# An antibody Fv against a mycoplasma helix-turn-helix protein

A glutamate at the end of a helix, followed directly by an aspartate, gave this binding site an acidic centre amid leucines and isoleucines. The target was a sigma factor-like helix-turn-helix DNA-binding protein from Metamycoplasmataceae. All structures and effects on binding were computed, and none was measured.

Target sequence: MKNKNTSLELREEYIKVFQKYSHVLTQNQYQIFHLYYIEDLSLSEIANILATTRANVHDTLTKARNNLKPFLFIE

Starting Fv: VH: QVQLVESGGGVVQPGGSLRLSCAASGFTFNWYGMHWVRQVPGKGLEWVAIIFSVGSIIYYADSVQGRFTISRDNSKKTLFLRMNSLRAEDTAVYYCAKRGIGRSHIDYWGQGTLVTVSS VL: DIQMTQSPSTLSASVGDRVTITCRASQGNISSLAWYQQKPGKAPKLLIYKASNLQSGVPSRFSGSGSGTEFTLTITSLQPEDFATYYCQQHSYIATFGQGTKVEIK

Modelled complex:
Amino acid sequence: MKNKNTSLELREEYIKVFQKYSHVLTQNQYQIFHLYYIEDLSLSEIANILATTRANVHDTLTKARNNLKPFLFIE
Amino acid sequence: QVQLVESGGGVVQPGGSLRLSCAASGFTFNWYGMHWVRQVPGKGLEWVAIIFSVGSIIYYADSVQGRFTISRDNSKKTLFLRMNSLRAEDTAVYYCAKRGIGRSHIDYWGQGTLVTVSS
Amino acid sequence: DIQMTQSPSTLSASVGDRVTITCRASQGNISSLAWYQQKPGKAPKLLIYKASNLQSGVPSRFSGSGSGTEFTLTITSLQPEDFATYYCQQHSYIATFGQGTKVEIK
Repeated sequence: MKNKNTSLELREEYIKVFQKYSHVLTQNQYQIFHLYYIEDLSLSEIANILATTRANVHDTLTKARNNLKPFLFIE
Repeated sequence: QVQLVESGGGVVQPGGSLRLSCAASGFTFNWYGMHWVRQVPGKGLEWVAIIFSVGSIIYYADSVQGRFTISRDNSKKTLFLRMNSLRAEDTAVYYCAKRGIGRSHIDYWGQGTLVTVSS
Repeated sequence: DIQMTQSPSTLSASVGDRVTITCRASQGNISSLAWYQQKPGKAPKLLIYKASNLQSGVPSRFSGSGSGTEFTLTITSLQPEDFATYYCQQHSYIATFGQGTKVEIK
């Protein structure tokens, strides 16, 4: 329960900081983050849409999260 | 309040063209993917097209591929469907539909606009 | 291509009845399924998303369940305003609808 609530809080916080700080992302990072968090698509669905691999989507998403991480929980 | 208002429907001959518009209000338009979904009167729902809010990511149903063009103007908060080479089977009510934030389901629908293709 | 098949196509029921509608996917591992209600002359309205989550403002007599290839919508005590057509939908970037189930007054 605590981990699920913490995970849901973190997802919502990433959506919040993306709204304000998405300018720190590359175009590719922005696109993949948006498809995953805003559009609620799976890594496999995003890979299909962008004609790339699930691993590449995962790696790009990780980089996007790392770039947004400094802004988590500011407000 | 989220509102989606379709317009541009009407009667057109086979082979003709129409352009549908959907005016959006009450939400941050440029954040959400948008669908067109149609319904032949008395029949079920048929998905037509999607345009995501990011980039030029667009998909069409096979039945309309190459004839219909979905587009959006984020500054005017408007979704469009340009329909060319219309056929009798394109006769339907056309709905504008909004995807939810962080949820991929359709959460709001417009009232629909009727397109009739007849000789 | 995933096809969604609803059963029954038409259902006659009385006020107060418990009603169950089934939606079956042609392929497994459906990640998201939604249920919509549509009344004559009106646009569809979202009831349930991700198989079992009730949309805000929807009465608690509506519930959804299921996973994999088989999903159900249940109305525990049918009300006069519930006579309508119900559609299931699998979604991701493509939206695939079932053919609909019309719930009629007996």

Residues are numbered sequentially along each chain, without an antibody numbering scheme. In the starting model, target Glu39 formed a salt bridge with heavy-chain Arg99, and target Asp40 formed one with light-chain Lys50. Each design was built on the incumbent, the best so far.

## CDR-H3 and its neighbours

The first design carried heavy-chain p.Arg103Ile/p.Ser104Arg. Both original residues only grazed target Glu39 and Asp40, with Arg103 also brushing Ile38. Predicted binding was stronger, and this became the incumbent. Ile103 remained peripheral, but Arg104 formed salt bridges with target Asp40 and Glu45 and hydrogen-bonded to the Asp40 backbone. The positive charge was probably better placed at 104, although neither edit was tested alone.

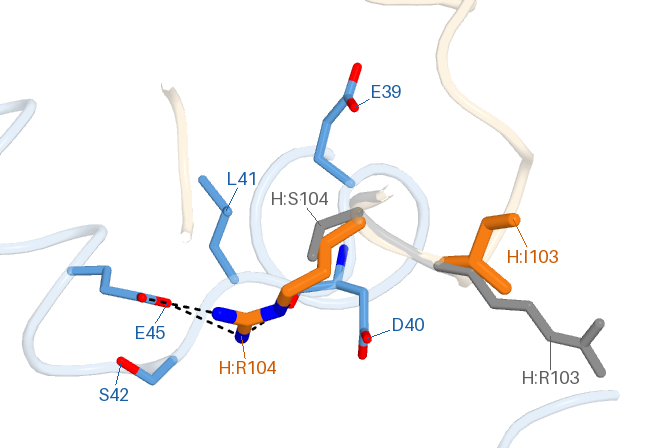
Heavy-chain p.Arg103Ile/p.Ser104Arg near target Glu39, Asp40 and Glu45, with old side chains gray, new ones orange and target residues blue. The close-ups each come from a single predicted structure, whose polar contacts are dashed; the text counts only contacts that most of the models share.

Heavy-chain p.Arg104Ser was paired with light-chain p.Ser92Asp, replacing that arginine and a serine hydrogen-bonded to target Glu45. Predicted binding became much weaker. Ser104 kept a backbone hydrogen bond to target Asp40 but could form no salt bridges, while Asp92 set a negative charge beside Glu45. Lost attraction and added repulsion plausibly acted together.

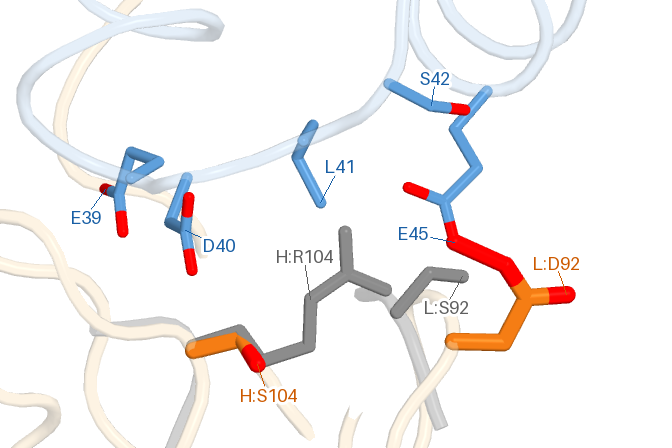
Heavy-chain p.Arg104Ser and light-chain p.Ser92Asp near target Asp40 and Glu45.

Heavy-chain p.Phe52Ile/p.Arg104Tyr exchanged the same arginine and a ring that lay against target Leu35, Glu39 and Leu41. The result was far weaker predicted binding. The complex could not be modelled reliably, so no new contacts could be assigned. Removing a hydrophobic anchor along with a charged one may have been too disruptive.

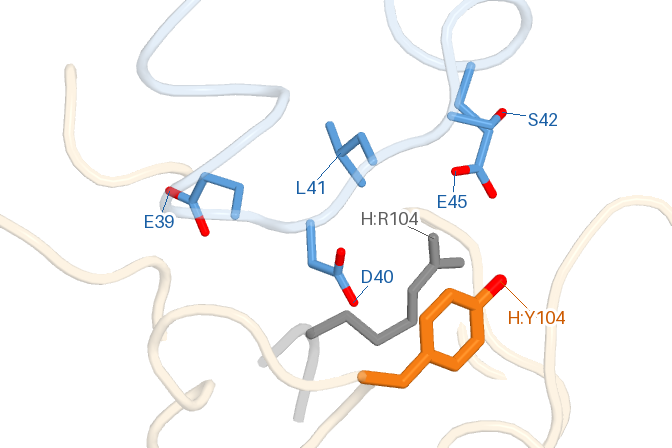
Heavy-chain p.Arg104Tyr with target Asp40, Leu41 and Glu45.

Heavy-chain p.Gly55Leu came with light-chain p.Tyr93Arg. The glycine scarcely reached target Gln31, whereas the tyrosine packed against Ile49 and hydrogen-bonded to Asn48. Predicted binding was essentially unchanged, and the incumbent stayed. Leu55 now rested on target Gln31, but Arg93 gave up the tyrosine's contacts and only skimmed Glu45. Gain and loss may have cancelled.

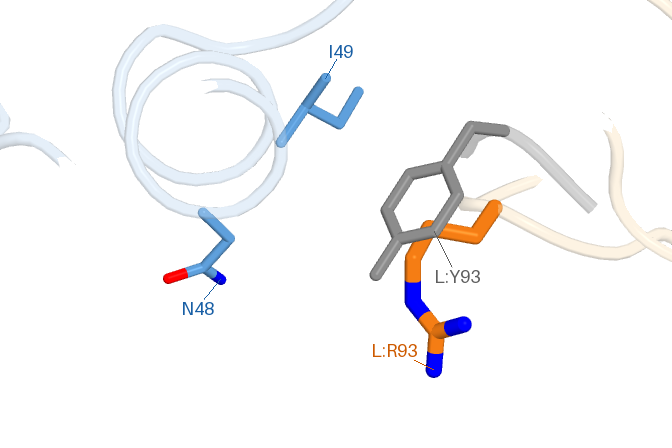
Light-chain p.Tyr93Arg beside target Asn48 and Ile49.

In heavy-chain p.Gly102Asp/p.Ile103Lys, the outgoing glycine shared a backbone-to-backbone hydrogen bond with target Ile38, and the isoleucine made only glancing contacts. Predicted binding was much weaker, and no dependable pose emerged. Such a close backbone approach may require glycine's small size or flexibility, though the lysine could also have contributed.

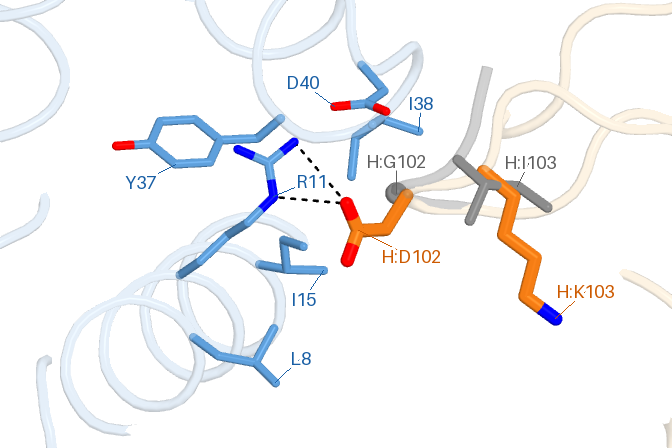
Heavy-chain p.Gly102Asp/p.Ile103Lys near target Arg11, Tyr37, Ile38 and Asp40.

## Around target His34, Ile38 and the acidic residues

Heavy-chain p.Tyr32Met/p.Ser53Ala changed residues that, in the incumbent, lay only loosely against target Glu39 and His34, respectively. Stronger predicted binding made this the new incumbent. Met32 packed against target Ile38, while Ala53 stayed marginal. A flexible, nonpolar methionine may have suited that isoleucine, but its share of the gain was not isolated.

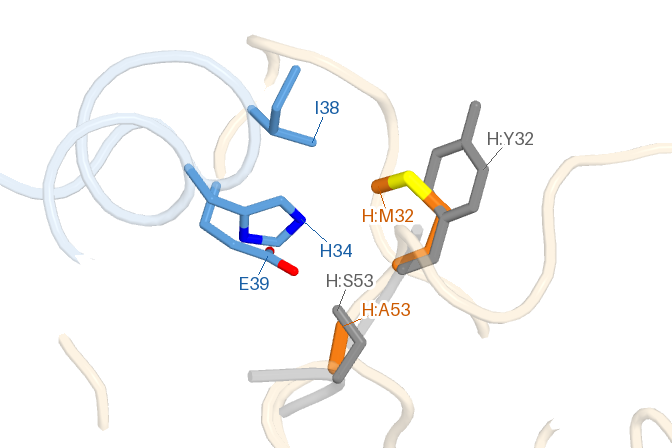
Heavy-chain p.Tyr32Met/p.Ser53Ala near target His34, Ile38 and Glu39.

Heavy-chain p.Phe52Asn/p.Arg104Tyr replaced the ring on target Leu35, Glu39 and Leu41 and the arginine bridging Asp40 and Glu45. Predicted binding came out far weaker. The Fv adopted a different pose, with Asn52 hydrogen-bonded to the target Glu39 backbone and Tyr104 against Ile15 and Ile38. The shift suggested that the original pair helped set the Fv's orientation.

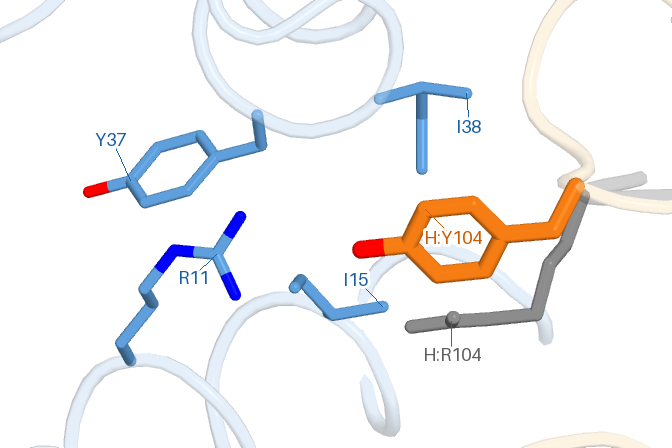
Heavy-chain p.Arg104Tyr near target Ile15 and Ile38, with the old binder laid onto the new pose.

Heavy-chain p.Arg104Asn accompanied light-chain p.Ser92Phe. The arginine held target Asp40 and Glu45, while the serine by now only brushed Leu41 and Glu45. This design had weaker predicted binding. Asn104 preserved the packing and backbone hydrogen bond at target Asp40, and Phe92 found little to touch. The missing salt bridges were a likely cause, since a neutral amide cannot supply them.

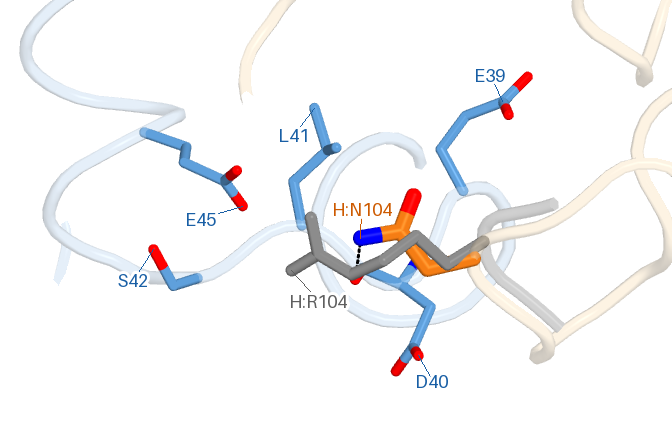
Heavy-chain p.Arg104Asn beside target Asp40 and Glu45.

Heavy-chain p.Gly33Asp/p.Gly100Ser added side chains where one glycine hydrogen-bonded through its backbone to target Glu39 and the other grazed Ile38. Predicted binding was much weaker. Asp33 lost that bond and pressed its negative charge against Glu39, Ser100 remained peripheral, and heavy-chain Met32 came off target Ile38. Crowding and repulsion at position 33 seemed the likeliest explanation.

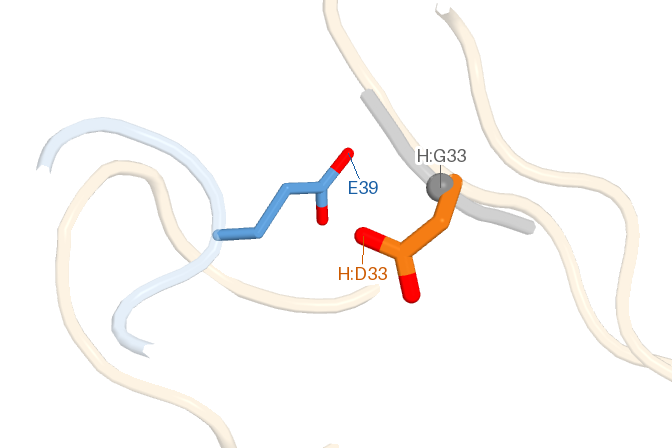
Heavy-chain p.Gly33Asp beside target Glu39.

## The flanks of the site

Light-chain p.Lys50Tyr/p.Tyr93Leu replaced a lysine that paired with target Asp40 but sat near the like-charged Arg11, and a tyrosine contacting Glu45, Asn48 and Ile49. Predicted binding hardly moved, so neither edit was kept. Tyr50 hydrogen-bonded to target Asp40, and Leu93 packed against Leu41, Glu45 and Ile49. These contacts, with relief of the repulsion, may have offset losses that included heavy-chain Arg104's salt bridge to Asp40.

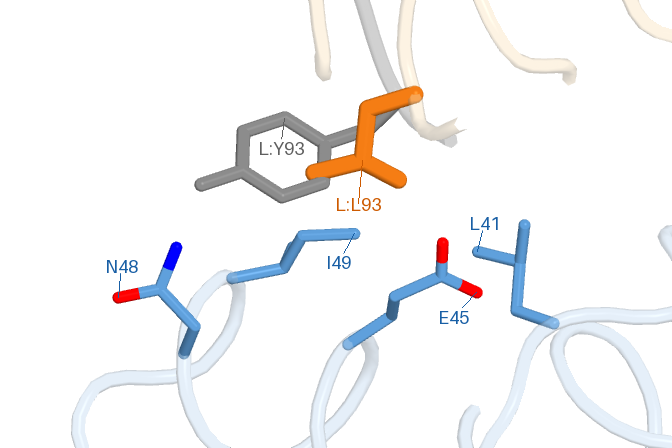
Light-chain p.Tyr93Leu among target Leu41, Glu45, Asn48 and Ile49.

Heavy-chain p.Gly33Ala/p.Tyr59Glu altered the glycine bonded to target Glu39 and a tyrosine resting on Ile49. Much weaker predicted binding followed. Ala33 kept the backbone hydrogen bond, but Glu59 made no lasting contact, and heavy-chain Met32 and Ile101 lost their packing on target Ile38 and Ile15. Even a methyl at 33 may have displaced its neighbours, although an extra negative charge near an acidic site could also have hurt.

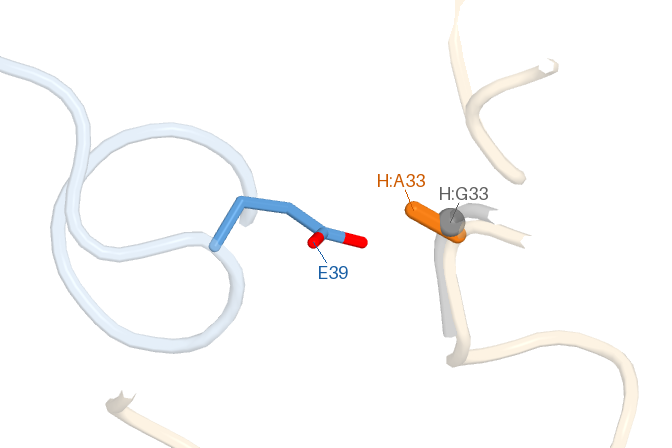
Heavy-chain p.Gly33Ala beside target Glu39.

Heavy-chain p.Thr28Asn/p.Trp31Ile was combined with light-chain p.Ile30Pro. Of the old residues, only the tryptophan engaged the target, packing on Phe18, Gln19 and Ile38 and bonding through its backbone to His34. Predicted binding was stronger, and all three edits entered the incumbent. Ile31 retained those contacts except the one to Phe18, Asn28 grazed target Gln19, and Pro30 stayed clear. Heavy-chain Gly102 gained a backbone hydrogen bond to target Arg11, while heavy-chain Tyr59 left Ile49. A smaller residue at 31 may have let the loops settle better, but the contacts did not single out a cause.

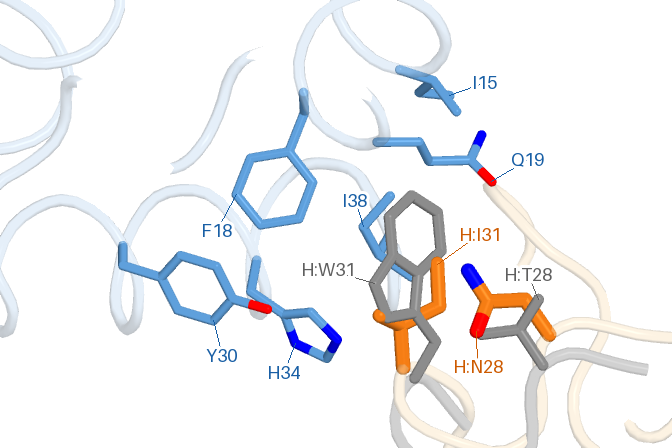
Heavy-chain p.Thr28Asn/p.Trp31Ile near target Phe18, Gln19, His34 and Ile38.

Light-chain p.Asn53Thr/p.Ile94Thr involved residues with no consistent target contact. Predicted binding stayed about level, and the incumbent was retained. Neither threonine reached the target, which probably explained the lack of effect.

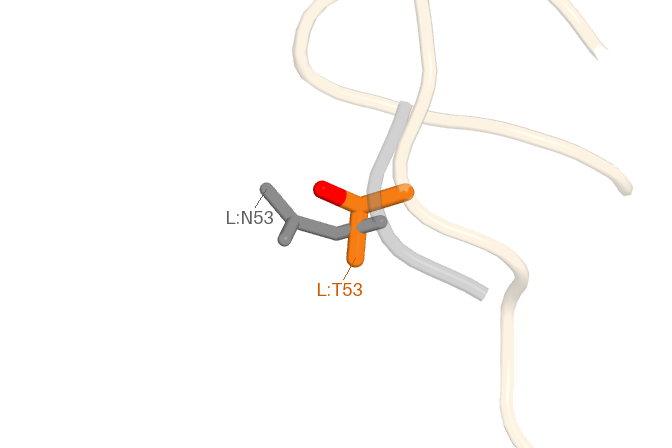
Light-chain p.Asn53Thr, with no target residue close enough to draw.

## The heavy-chain loops and their periphery

Heavy-chain p.Ile31Tyr/p.Ala53Ser/p.Arg104Tyr replaced the isoleucine on target Gln19 and Ile38, the alanine skimming His34, and the arginine bridging Asp40 and Glu45. Predicted binding was far weaker. Tyr31, Ser53 and Tyr104 hydrogen-bonded to the target's Gln19 backbone, His34 and Glu45, respectively. However, position 31 lost Ile38, position 104 lost its salt bridges, and heavy-chain Gly102 no longer bonded to target Arg11. The new neutral hydrogen bonds apparently could not compensate.

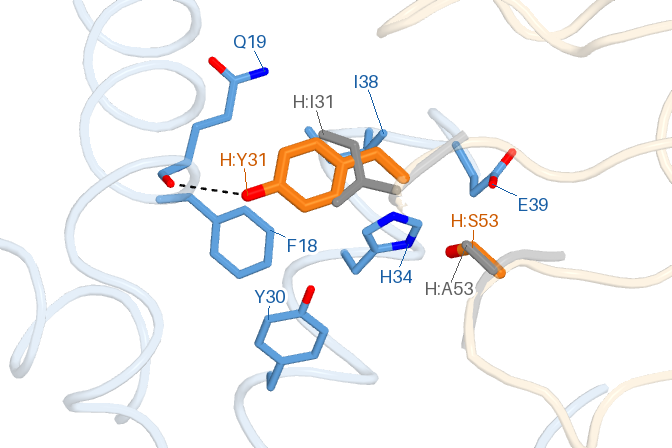
Heavy-chain p.Ile31Tyr/p.Ala53Ser near target Gln19, His34 and Ile38.

Heavy-chain p.His105Ala was tried with light-chain p.Ile94Thr, at positions lacking steady contact with the target. No clear change in predicted binding resulted, and the edits were dropped. Neither new residue engaged the target. Heavy-chain Ile31 lost its packing on target Ile38 and heavy-chain Gly102 its bond to Arg11, suggesting that these contacts were not decisive.

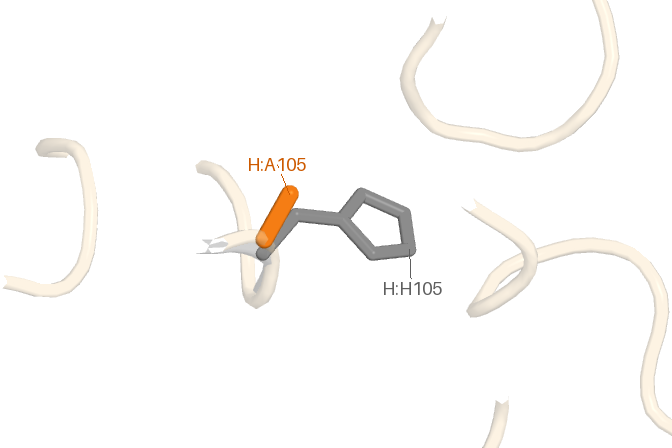
Heavy-chain p.His105Ala, with no target residue within drawing range.

## The resulting interface

The best design carried heavy-chain p.Thr28Asn/p.Trp31Ile/p.Tyr32Met/p.Ser53Ala/p.Arg103Ile/p.Ser104Arg and light-chain p.Ile30Pro. Its predicted binding was far stronger than that of the starting Fv, and its interface was modelled with confidence.

Final Fv: VH: QVQLVESGGGVVQPGGSLRLSCAASGFNFNIMGMHWVRQVPGKGLEWVAIIFAVGSIIYYADSVQGRFTISRDNSKKTLFLRMNSLRAEDTAVYYCAKRGIGIRHIDYWGQGTLVTVSS VL: DIQMTQSPSTLSASVGDRVTITCRASQGNPSSLAWYQQKPGKAPKLLIYKASNLQSGVPSRFSGSGSGTEFTLTITSLQPEDFATYYCQQHSYIATFGQGTKVEIK

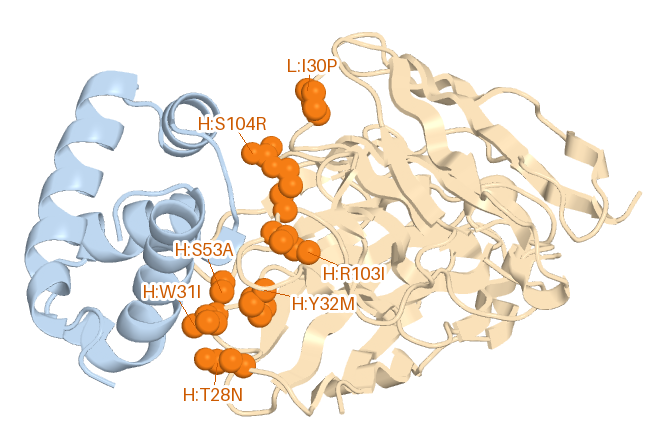
The whole final complex, with the target pale blue, the binder pale orange and side chains that differ from the start as orange spheres.

The predictions favored positive charge facing the target's acidic residues: heavy-chain Arg99 at Glu39 and heavy-chain Arg104 at Asp40 and Glu45. Every design that replaced Arg104 had weaker predicted binding, though each also carried other edits.

Around those charges, they favored nonpolar heavy-chain side chains: Phe52, Val54 and Ile57 over target Leu35 and its neighbours, and Ile31, Met32 and Ile101 around target Ile38. Glycine was preferred at heavy-chain 33 and 102, where the backbone bonded to the target. The light chain appeared more tolerant, accepting tyrosine for Lys50 together with leucine for Tyr93.

The predictions argued against acidic residues beside target Glu39 or Glu45, side chains on those two glycines, and giving up the ring at heavy-chain 52 or the charge at heavy-chain 104.